Designing an antibody Fv against a TumE family protein

A binder to this site faced β-strands on which acidic and basic side chains lay interspersed with aromatic rings, so it had to cover nonpolar surface while accommodating both signs of charge. The target was a bacterial toxin-antitoxin system protein of the TumE family.

Target sequence: MLILKLLSDADFIVSYEVHDYRQWDRGFYYNIRIVFIDSSMLIAREYIDEPQRDYSFHWQNSDNKLLKRWDNAPHYRELMTFPYHMHMESWVIESMVVSLEDVLTQIEGILKDKKS

Starting Fv: VH: DVQLQESGPSLVKPSQTLSLTCSVTGDSVEYNDWSWIRKFPGNRLEYMGYVLSIGFTDYNPSLKSRISITRDTSKNQYYLDLNSVTTEDTATYYCANFSLDYWGQGTLVTVSA VL: DIVLTQSPATLSVTPGNSVSLSCRASQSISSYLHWYQQKSHESPRLLIKYASTLMSGIPSRFSGSGSGTDFTLSINSVETEDFGMYFCQQDYSRNLTFGGGTKLEIK

Predicted complex (target, then binder):
Amino acid sequence: MLILKLLSDADFIVSYEVHDYRQWDRGFYYNIRIVFIDSSMLIAREYIDEPQRDYSFHWQNSDNKLLKRWDNAPHYRELMTFPYHMHMESWVIESMVVSLEDVLTQIEGILKDKKS
Amino acid sequence: DVQLQESGPSLVKPSQTLSLTCSVTGDSVEYNDWSWIRKFPGNRLEYMGYVLSIGFTDYNPSLKSRISITRDTSKNQYYLDLNSVTTEDTATYYCANFSLDYWGQGTLVTVSA
Amino acid sequence: DIVLTQSPATLSVTPGNSVSLSCRASQSISSYLHWYQQKSHESPRLLIKYASTLMSGIPSRFSGSGSGTDFTLSINSVETEDFGMYFCQQDYSRNLTFGGGTKLEIK
């Protein structure tokens, strides 16, 4: 799995754990936990069964408080409407098409700015 | 370590709903993915379906009209409901993780009048 | 549905000898074939993933081979704790199926 090599080579990632992975003829599912150098964690989940694609990338701090979430799952589409969003100290879920690599790039940038 | 424990009735009458609970310790039901499997008399195994942490369920096509897999993250449990059972649903029922690398001990459910 | 046919249905062996268990798929499933052991009154235990990857904690006398439609589980120098049922399982399609099993018993 090419994504596991990306995780292993990234200097802002301390460790990762594959909780679930399955691949079949039309798709795959993974559930991966990724720990970053600031002790924050990303719970990365992606489901593909062509043509359907759904994902949830949940980034939380070491106290399990939400930092940011990237999500297009049906459950979160209802929460993406402004009148129905909860606006706490965390980011609201972005429903645009993103990849795990896009998310990791954004996290890397945020972590690098904190060090600056 | 993660442990899975099935619970529920050992006897169910035909036409009723079979309801089972899987209690999970050592890991989060909310952030992980879970399966139900059953083993018939005669050692035939059947994958029944799964519930993913992202909220998706998928079921064996032969069961799709009768099966529901749900969860209660506050109790760290997930559930099997099988409607309109017949004697052919007599089996040992197992909960397991999605990848099928750890399983509960199984619970025998007999469907009989 | 992808049908997995296991043979033989029963295999009798004297401890210390080696055996091979066969699983044949009704269509190519690449290497998406997994092997389980189930002893009496126990739950299934995953032995091998993806045809040949031995799971952590499984004795090295177990090995798996094959791809496509023909798969083999091999046990070198069978021990008394190895007796029981062995199942193959595919997840090449979303509708997962198991083979009918092979009973490994003492000769």
């Amino acid at each position: 799995m090419l994504i596991l090599k990306l995780l292993s080579d990234a200097d802002f990632i301390v460790s990762y754990e594959v909780h679930d992975y399955r691949q079949w003829d039309r798709g795959f599912y993974y559930n991966i936990r990724i720990v970053f150098i600031d002790s924050s964690m990303l719970i990365a989940r992606e489901y593909i069964d062509e043509p359907q694609r759904d994902y949830s990338f949940h980034w939380q701090n070491s106290d399990n408080k939400l930092l940011k979430r990237w999500d297009n799952a049906p459950h979160y589409r209802e929460l993406m409407t402004f009148p129905y969003h909860m606006h706490m100290e965390s980011w609201v879920i972005e429903s645009m098409v993103v990849s795990l690599e896009d998310v990791l790039t954004q996290i890397e940038g945020i972590l690098k700015d904190k060090k600056s | 370590d993660v442990q899975l424990q099935e619970s529920g009735p050992s006897l169910v009458k035909p036409s009723q709903t079979l309801s089972l609970t899987c209690s999970v310790t050592g890991d989060s039901v909310e952030y992980n993915d879970w399966s139900w499997i059953r083993k018939f008399p005669g050692n035939r195994l059947e994958y029944m379906g799964y519930v993913l942490s992202i909220g998706f369920t998928d079921y064996n096509p032969s069961l799709k009209s009768r099966i529901s897999i749900t969860r209660d993250t506050s109790k760290n449990q997930y559930y099997l409901d099988l409607n309109s059972v017949t004697t052919e649903d007599t089996a040992t029922y197992y909960c397991a993780n999605f990848s099928l690398d750890y399983w509960g001990q199984g619970t025998l459910v007999t469907v009989s009048a | 549905d992808i049908v997995l046919t296991q043979s033989p249905a029963t295999l009798s062996v004297t401890p210390g000898n080696s055996v091979s268990l066969s699983c044949r798929a009704s269509q190519s499933i690449s290497s998406y074939l997994h092997w389980y052991q189930q002893k009496s009154h126990e739950s299934p235990r995953l032995l091998i993933k993806y045809a040949s990857t031995l799971m952590s904690g499984i004795p090295s006398r177990f090995s798996g081979s094959g791809s496509g439609t023909d798969f083999t589980l091999s046990i070198n120098s069978v021990e008394t704790e190895d007796f029981g049922m062995y199942f193959c399982q595919q997840d090449y399609s979303r509708n997962l199926t198991f083979g009918g099993g092979t009973k490994l018993e003492i000769k």

All complex structures were predicted, and every effect on binding was estimated from them rather than measured. HC and LC mark the binder's heavy and light chains, each numbered sequentially rather than by an antibody scheme.

In the starting design, which served as the first lead, CDR-H1 lay against target H19, N31 and R33, CDR-H2 against Y29, R45 and Y47, and CDR-H3 against D20, R22 and Y29. CDR-L3 reached target R22, W24 and D49.

Variant 1. HC L52W + LC R94F was predicted to destabilize the complex severely. In CDR-H2, L52 had rested against target Y29 and Y47, while R94 in CDR-L3 had lain along target W24, hydrogen-bonded to Y47 and formed a salt bridge with D49. The variant could not be placed reliably. Crowding by tryptophan and loss of the arginine's polar contacts were both plausible causes.

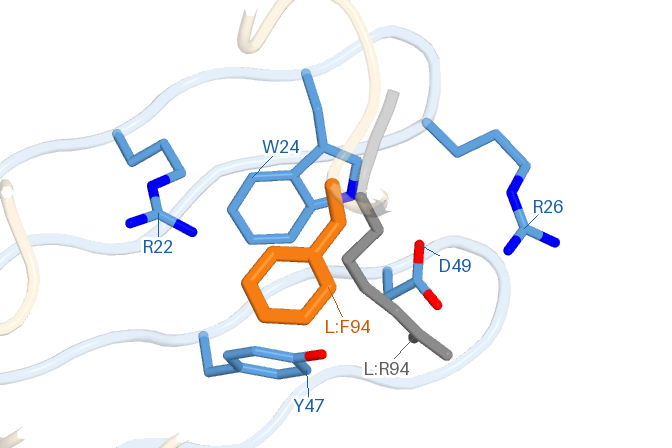
LC R94F, with the variant overlaid on the earlier pose, showing the old side chain in gray, the new one in orange and target R22, W24, R26, Y47 and D49 in blue. Each close-up shows one of several predicted models, with close polar atoms joined by dashes; some don't hold up in repeat predictions, and the text doesn't count them.

Variant 2. HC Y31F was predicted to strengthen binding and became the current lead. This CDR-H1 residue kept its backbone hydrogen bonds to target N31 and R33 and its contact with I43, and now also met H58. Removing the hydroxyl probably let the ring settle more closely against that patch.

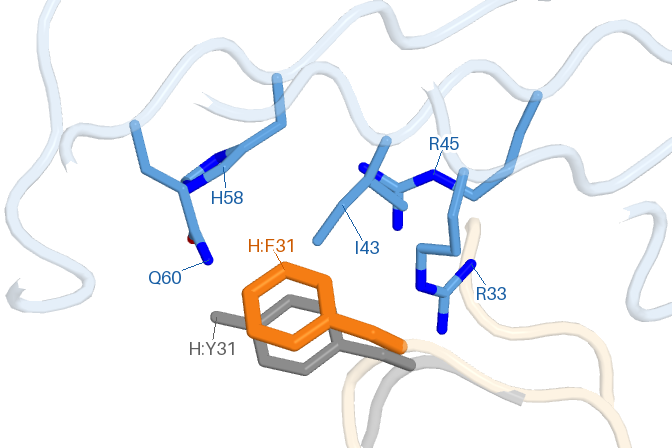
HC Y31F with target R33, I43, R45, H58 and Q60.

Variant 3. HC D27N + HC F98I came out far behind the current lead in the prediction. D27 in CDR-H1 had only grazed target H19, whereas F98 in CDR-H3 had covered target D20, R22 and Y29. No dependable pose emerged. Loss of the broad, flat ring seemed the likelier cause, although neither edit was tested alone.

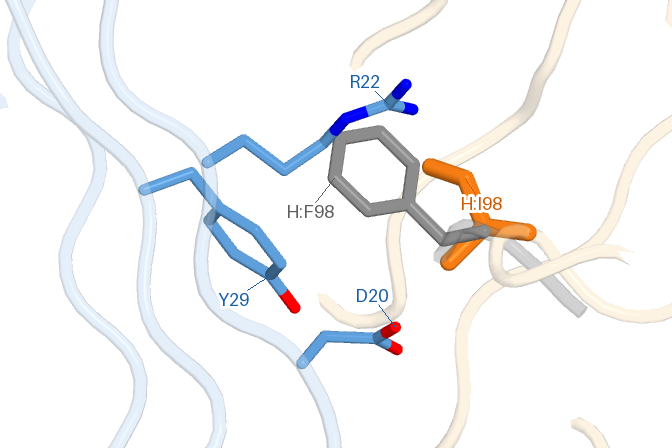
HC F98I with target D20, R22 and Y29.

Variant 4. With LC D91N + LC R94W, predicted binding was greatly reduced. Within CDR-L3, position 91 stayed against target R22, but W94 only brushed target R22, W24 and D49, giving up the salt bridge to D49 and the hydrogen bond to Y47. New hydrogen bonds elsewhere, to target D20, Y21 and D25, did not compensate. The contacts pointed to the missing arginine, though the pairing left that unproven.

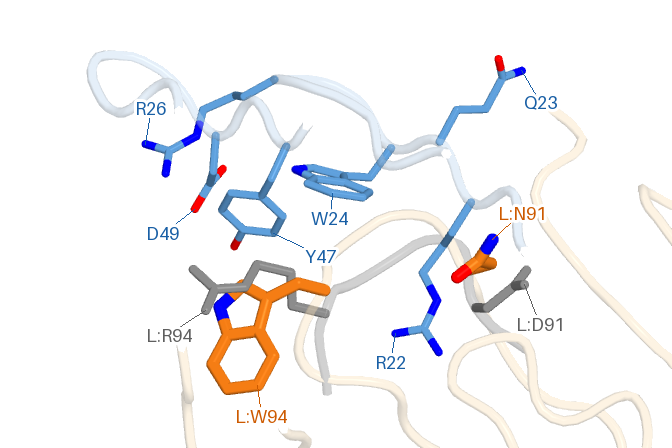
LC D91N + LC R94W with target R22, Q23, W24, R26, Y47 and D49.

Variant 5. LC S93D left predicted binding essentially unchanged and was not kept. The CDR-L3 serine had made no consistent contact, and the aspartate only skimmed target W24. The added charge apparently found no partner at this edge of the interface.

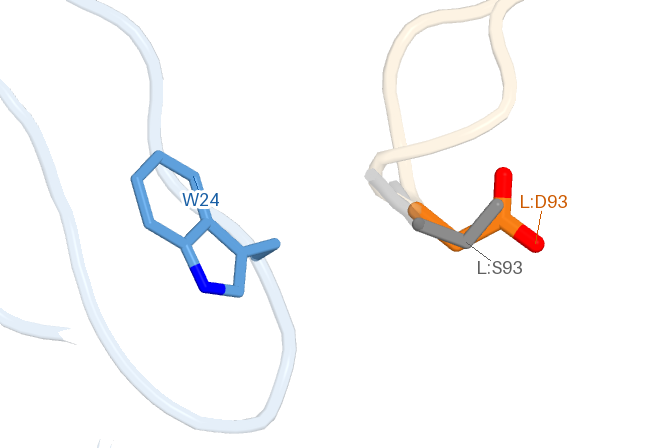
LC S93D with target W24.

Variant 6. LC L96Y made the Fv less likely to bind, by the model. The CDR-L3 leucine had only lightly touched target R22 in the current lead, while tyrosine pressed against it and formed a hydrogen bond. However, HC F98 lost its packing with target Y29, as did LC R94 with target D49. The larger ring may have gained its contact by displacing its neighbours.

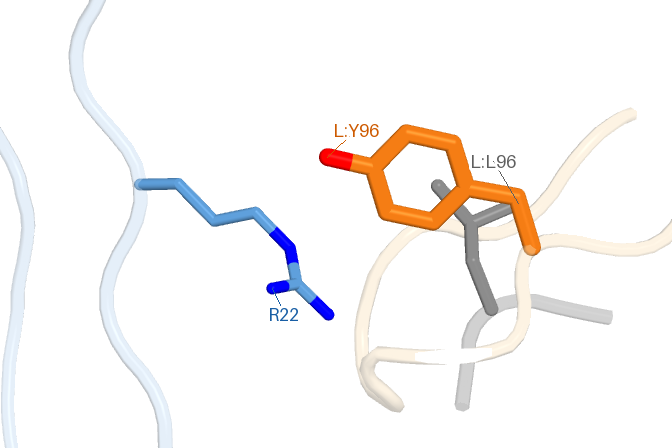
LC L96Y with target R22.

Variant 7. HC S53D was predicted to weaken binding. In the current lead this CDR-H2 serine hydrogen-bonded to target Y29, N31 and R45, and aspartate exchanged that network for a salt bridge with R45. A small hydroxyl that can both donate and accept hydrogen bonds probably suited the spot better than a carboxylate, which is costly to strip of water.

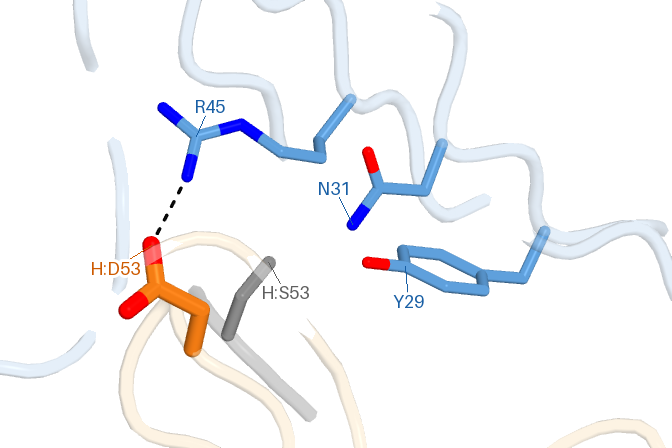
HC S53D with target Y29, N31 and R45.

Variant 8. LC Y50I came out about level in the prediction, so the current lead stood. The CDR-L2 tyrosine had made glancing contact with target Y21, and isoleucine made no lasting contact at all. The ring therefore seemed to contribute little.

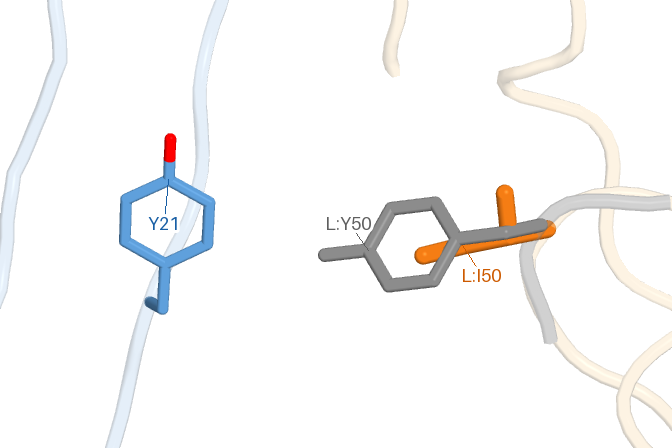
LC Y50I with target Y21.

Variant 9. HC F56D + LC L96P was predicted to stabilize the complex, and both edits joined HC Y31F in the current lead. In CDR-H2, D56 kept the phenylalanine's contacts with target Y47 and D54 and added a hydrogen bond to Q52, though it brought a negative charge close to D54. In CDR-L3, proline touched target R22 as lightly as leucine had. The new hydrogen bond or a stiffer light-chain loop could have helped, but the contacts did not settle which edit was responsible.

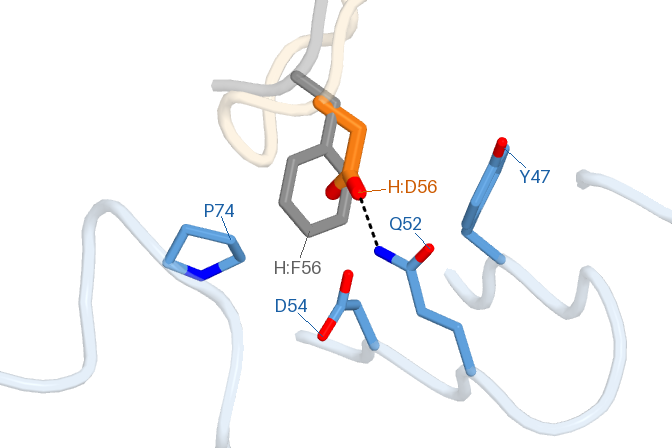
HC F56D with target Y47, Q52, D54 and P74.

Variant 10. For HC F98R, predicted binding was sharply reduced. Arginine formed a salt bridge with target D20 but sat near the like charge of R22, and the ring's packing and the backbone hydrogen bond to R22 disappeared. HC D33 and HC S53 also lost hydrogen bonds to target N31 and R45, respectively, although new backbone bonds to R45 appeared. Pairing with one of two adjacent opposite charges seemed to bring repulsion from the other.

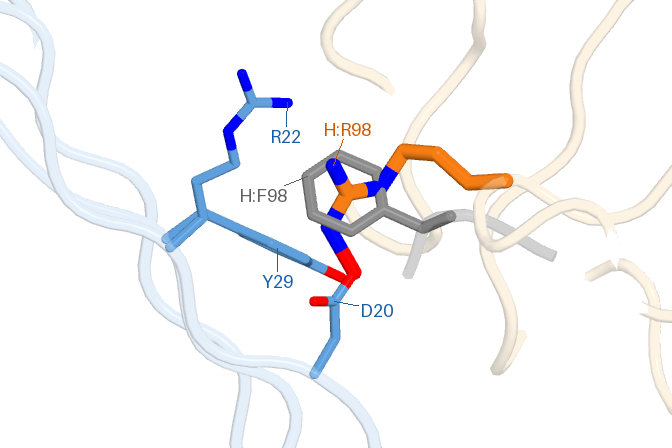
HC F98R with target D20, R22 and Y29.

Variant 11. HC N32W fell behind the current lead in the prediction. The CDR-H1 asparagine had hydrogen-bonded to target H19 and R33, whereas tryptophan simply leaned on H19. Its neighbour HC F31 lost contact with target H58 and traded its backbone bond to R33 for one to H19. The bulky ring appeared to shift the loop, at a cost that a new salt bridge from HC D27 to target R33 did not repay.

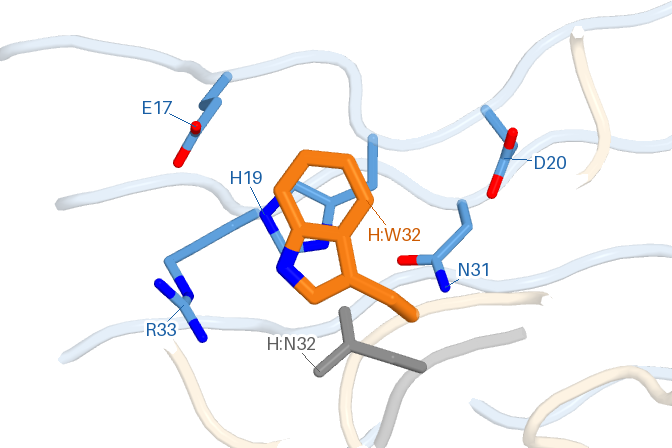
HC N32W with target E17, H19, D20, N31 and R33.

Variant 12. HC D56I improved predicted binding and was carried into the current lead. Isoleucine preserved the CDR-H2 packing against target Y47 and D54 while dropping both the hydrogen bond to Q52 and the like charge beside D54. Relief of that repulsion, together with a nonpolar surface against the tyrosine, probably outweighed the lost bond.

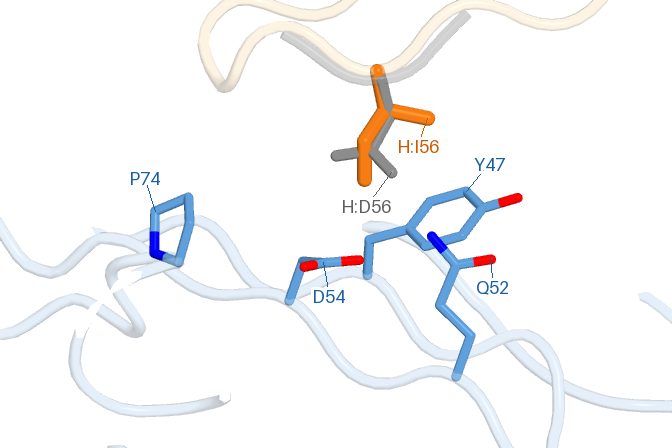
HC D56I with target Y47, Q52, D54 and P74.

Variant 13. HC F98E was predicted to weaken binding greatly. Glutamate formed a salt bridge with target R22 but lay close to the negative D20, mirroring the conflict seen with arginine. The ring's packing was gone, and HC S99 lost a hydrogen bond to target D20. With either charge faring so poorly, this part of CDR-H3 appeared to need a neutral face spanning both charged residues and target Y29.

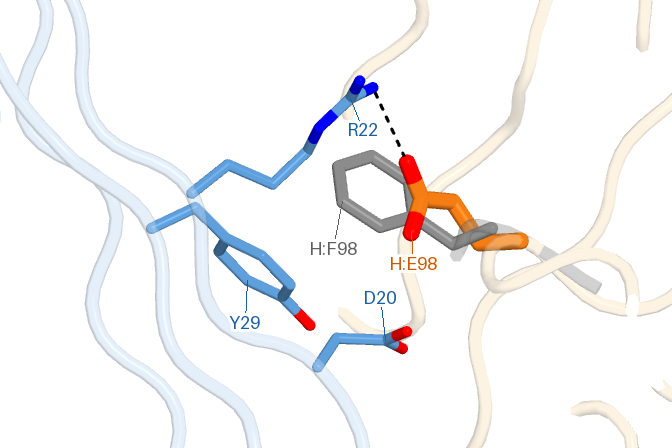
HC F98E with target D20, R22 and Y29.

Variant 14. HC S53W left the Fv far less likely to bind, by the model. The CDR-H2 serine had hydrogen-bonded to target R45, and with tryptophan there was no trustworthy pose to examine. The indole was presumably too large for the space between the loop and the target's strands.

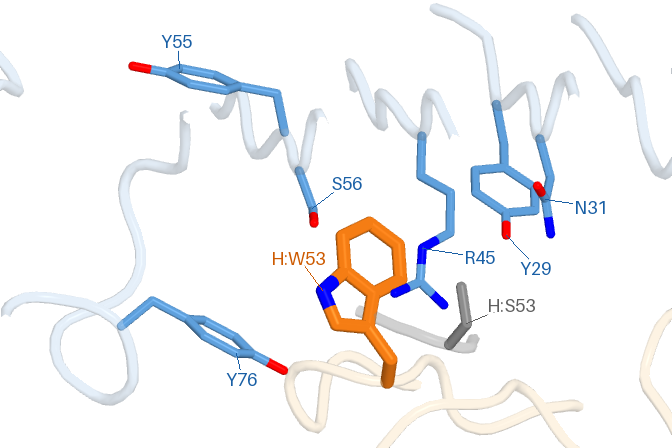
HC S53W with target Y29, N31, R45, Y55, S56 and Y76.

Variant 15. HC S53L + HC F98E was predicted to destabilize the complex heavily. The edits removed the hydroxyl that bonded to target R45 and the ring that covered target D20, R22 and Y29, and the resulting pose was uncertain. Because HC F98E had been very damaging alone, the effect of the leucine could not be read from this pair.

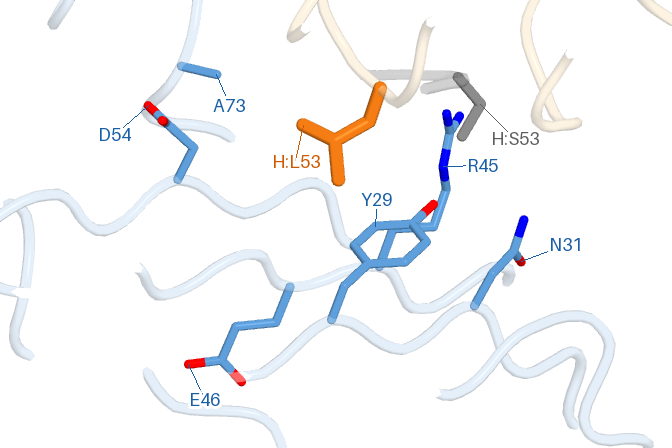
HC S53L with target Y29, N31, R45, E46, D54 and A73.

The best design overall was variant 12, which differed from the start by HC Y31F + HC F56I + LC L96P. It came out far ahead of the starting Fv in the prediction, and its interface was modelled with confidence.

Final Fv: VH: DVQLQESGPSLVKPSQTLSLTCSVTGDSVEFNDWSWIRKFPGNRLEYMGYVLSIGITDYNPSLKSRISITRDTSKNQYYLDLNSVTTEDTATYYCANFSLDYWGQGTLVTVSA VL: DIVLTQSPATLSVTPGNSVSLSCRASQSISSYLHWYQQKSHESPRLLIKYASTLMSGIPSRFSGSGSGTDFTLSINSVETEDFGMYFCQQDYSRNPTFGGGTKLEIK

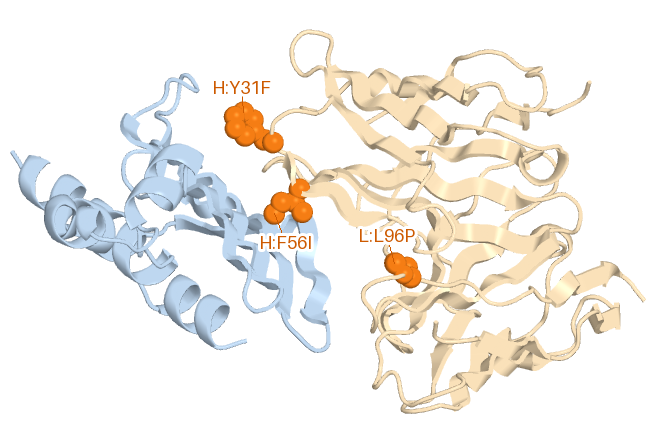
The whole final complex, with the target in pale blue, the binder in pale orange and the side chains that differ from the start as orange spheres.

Against this target, the predictions favored an interface carried mainly by the heavy chain. HC 98 was best served by a neutral aromatic ring across target D20, R22 and Y29, with HC S99 bonding to D20 alongside. Compact polar residues were preferred at the hydrogen-bonding positions tested: asparagine at HC 32 for target H19 and R33, and serine at HC 53 for target R45. Nonpolar side chains did best at HC 31, where phenylalanine met target I43 and H58, and at HC 56, where isoleucine met target Y47 and D54, although it was compared directly only with aspartate.

On the light chain, the predictions favored keeping arginine at LC 94 against target W24 and D49 and accepted proline at LC 96, with both conclusions resting on paired edits. LC 50 and LC 93 were indifferent to the edits tried. The changes to avoid, by the model, were either charge at HC 98, aspartate at HC 53, and bulky rings at HC 32, HC 53 or LC 96. On this mixed-charge surface, a new salt bridge did not improve predicted binding when it cost existing packing or hydrogen bonds.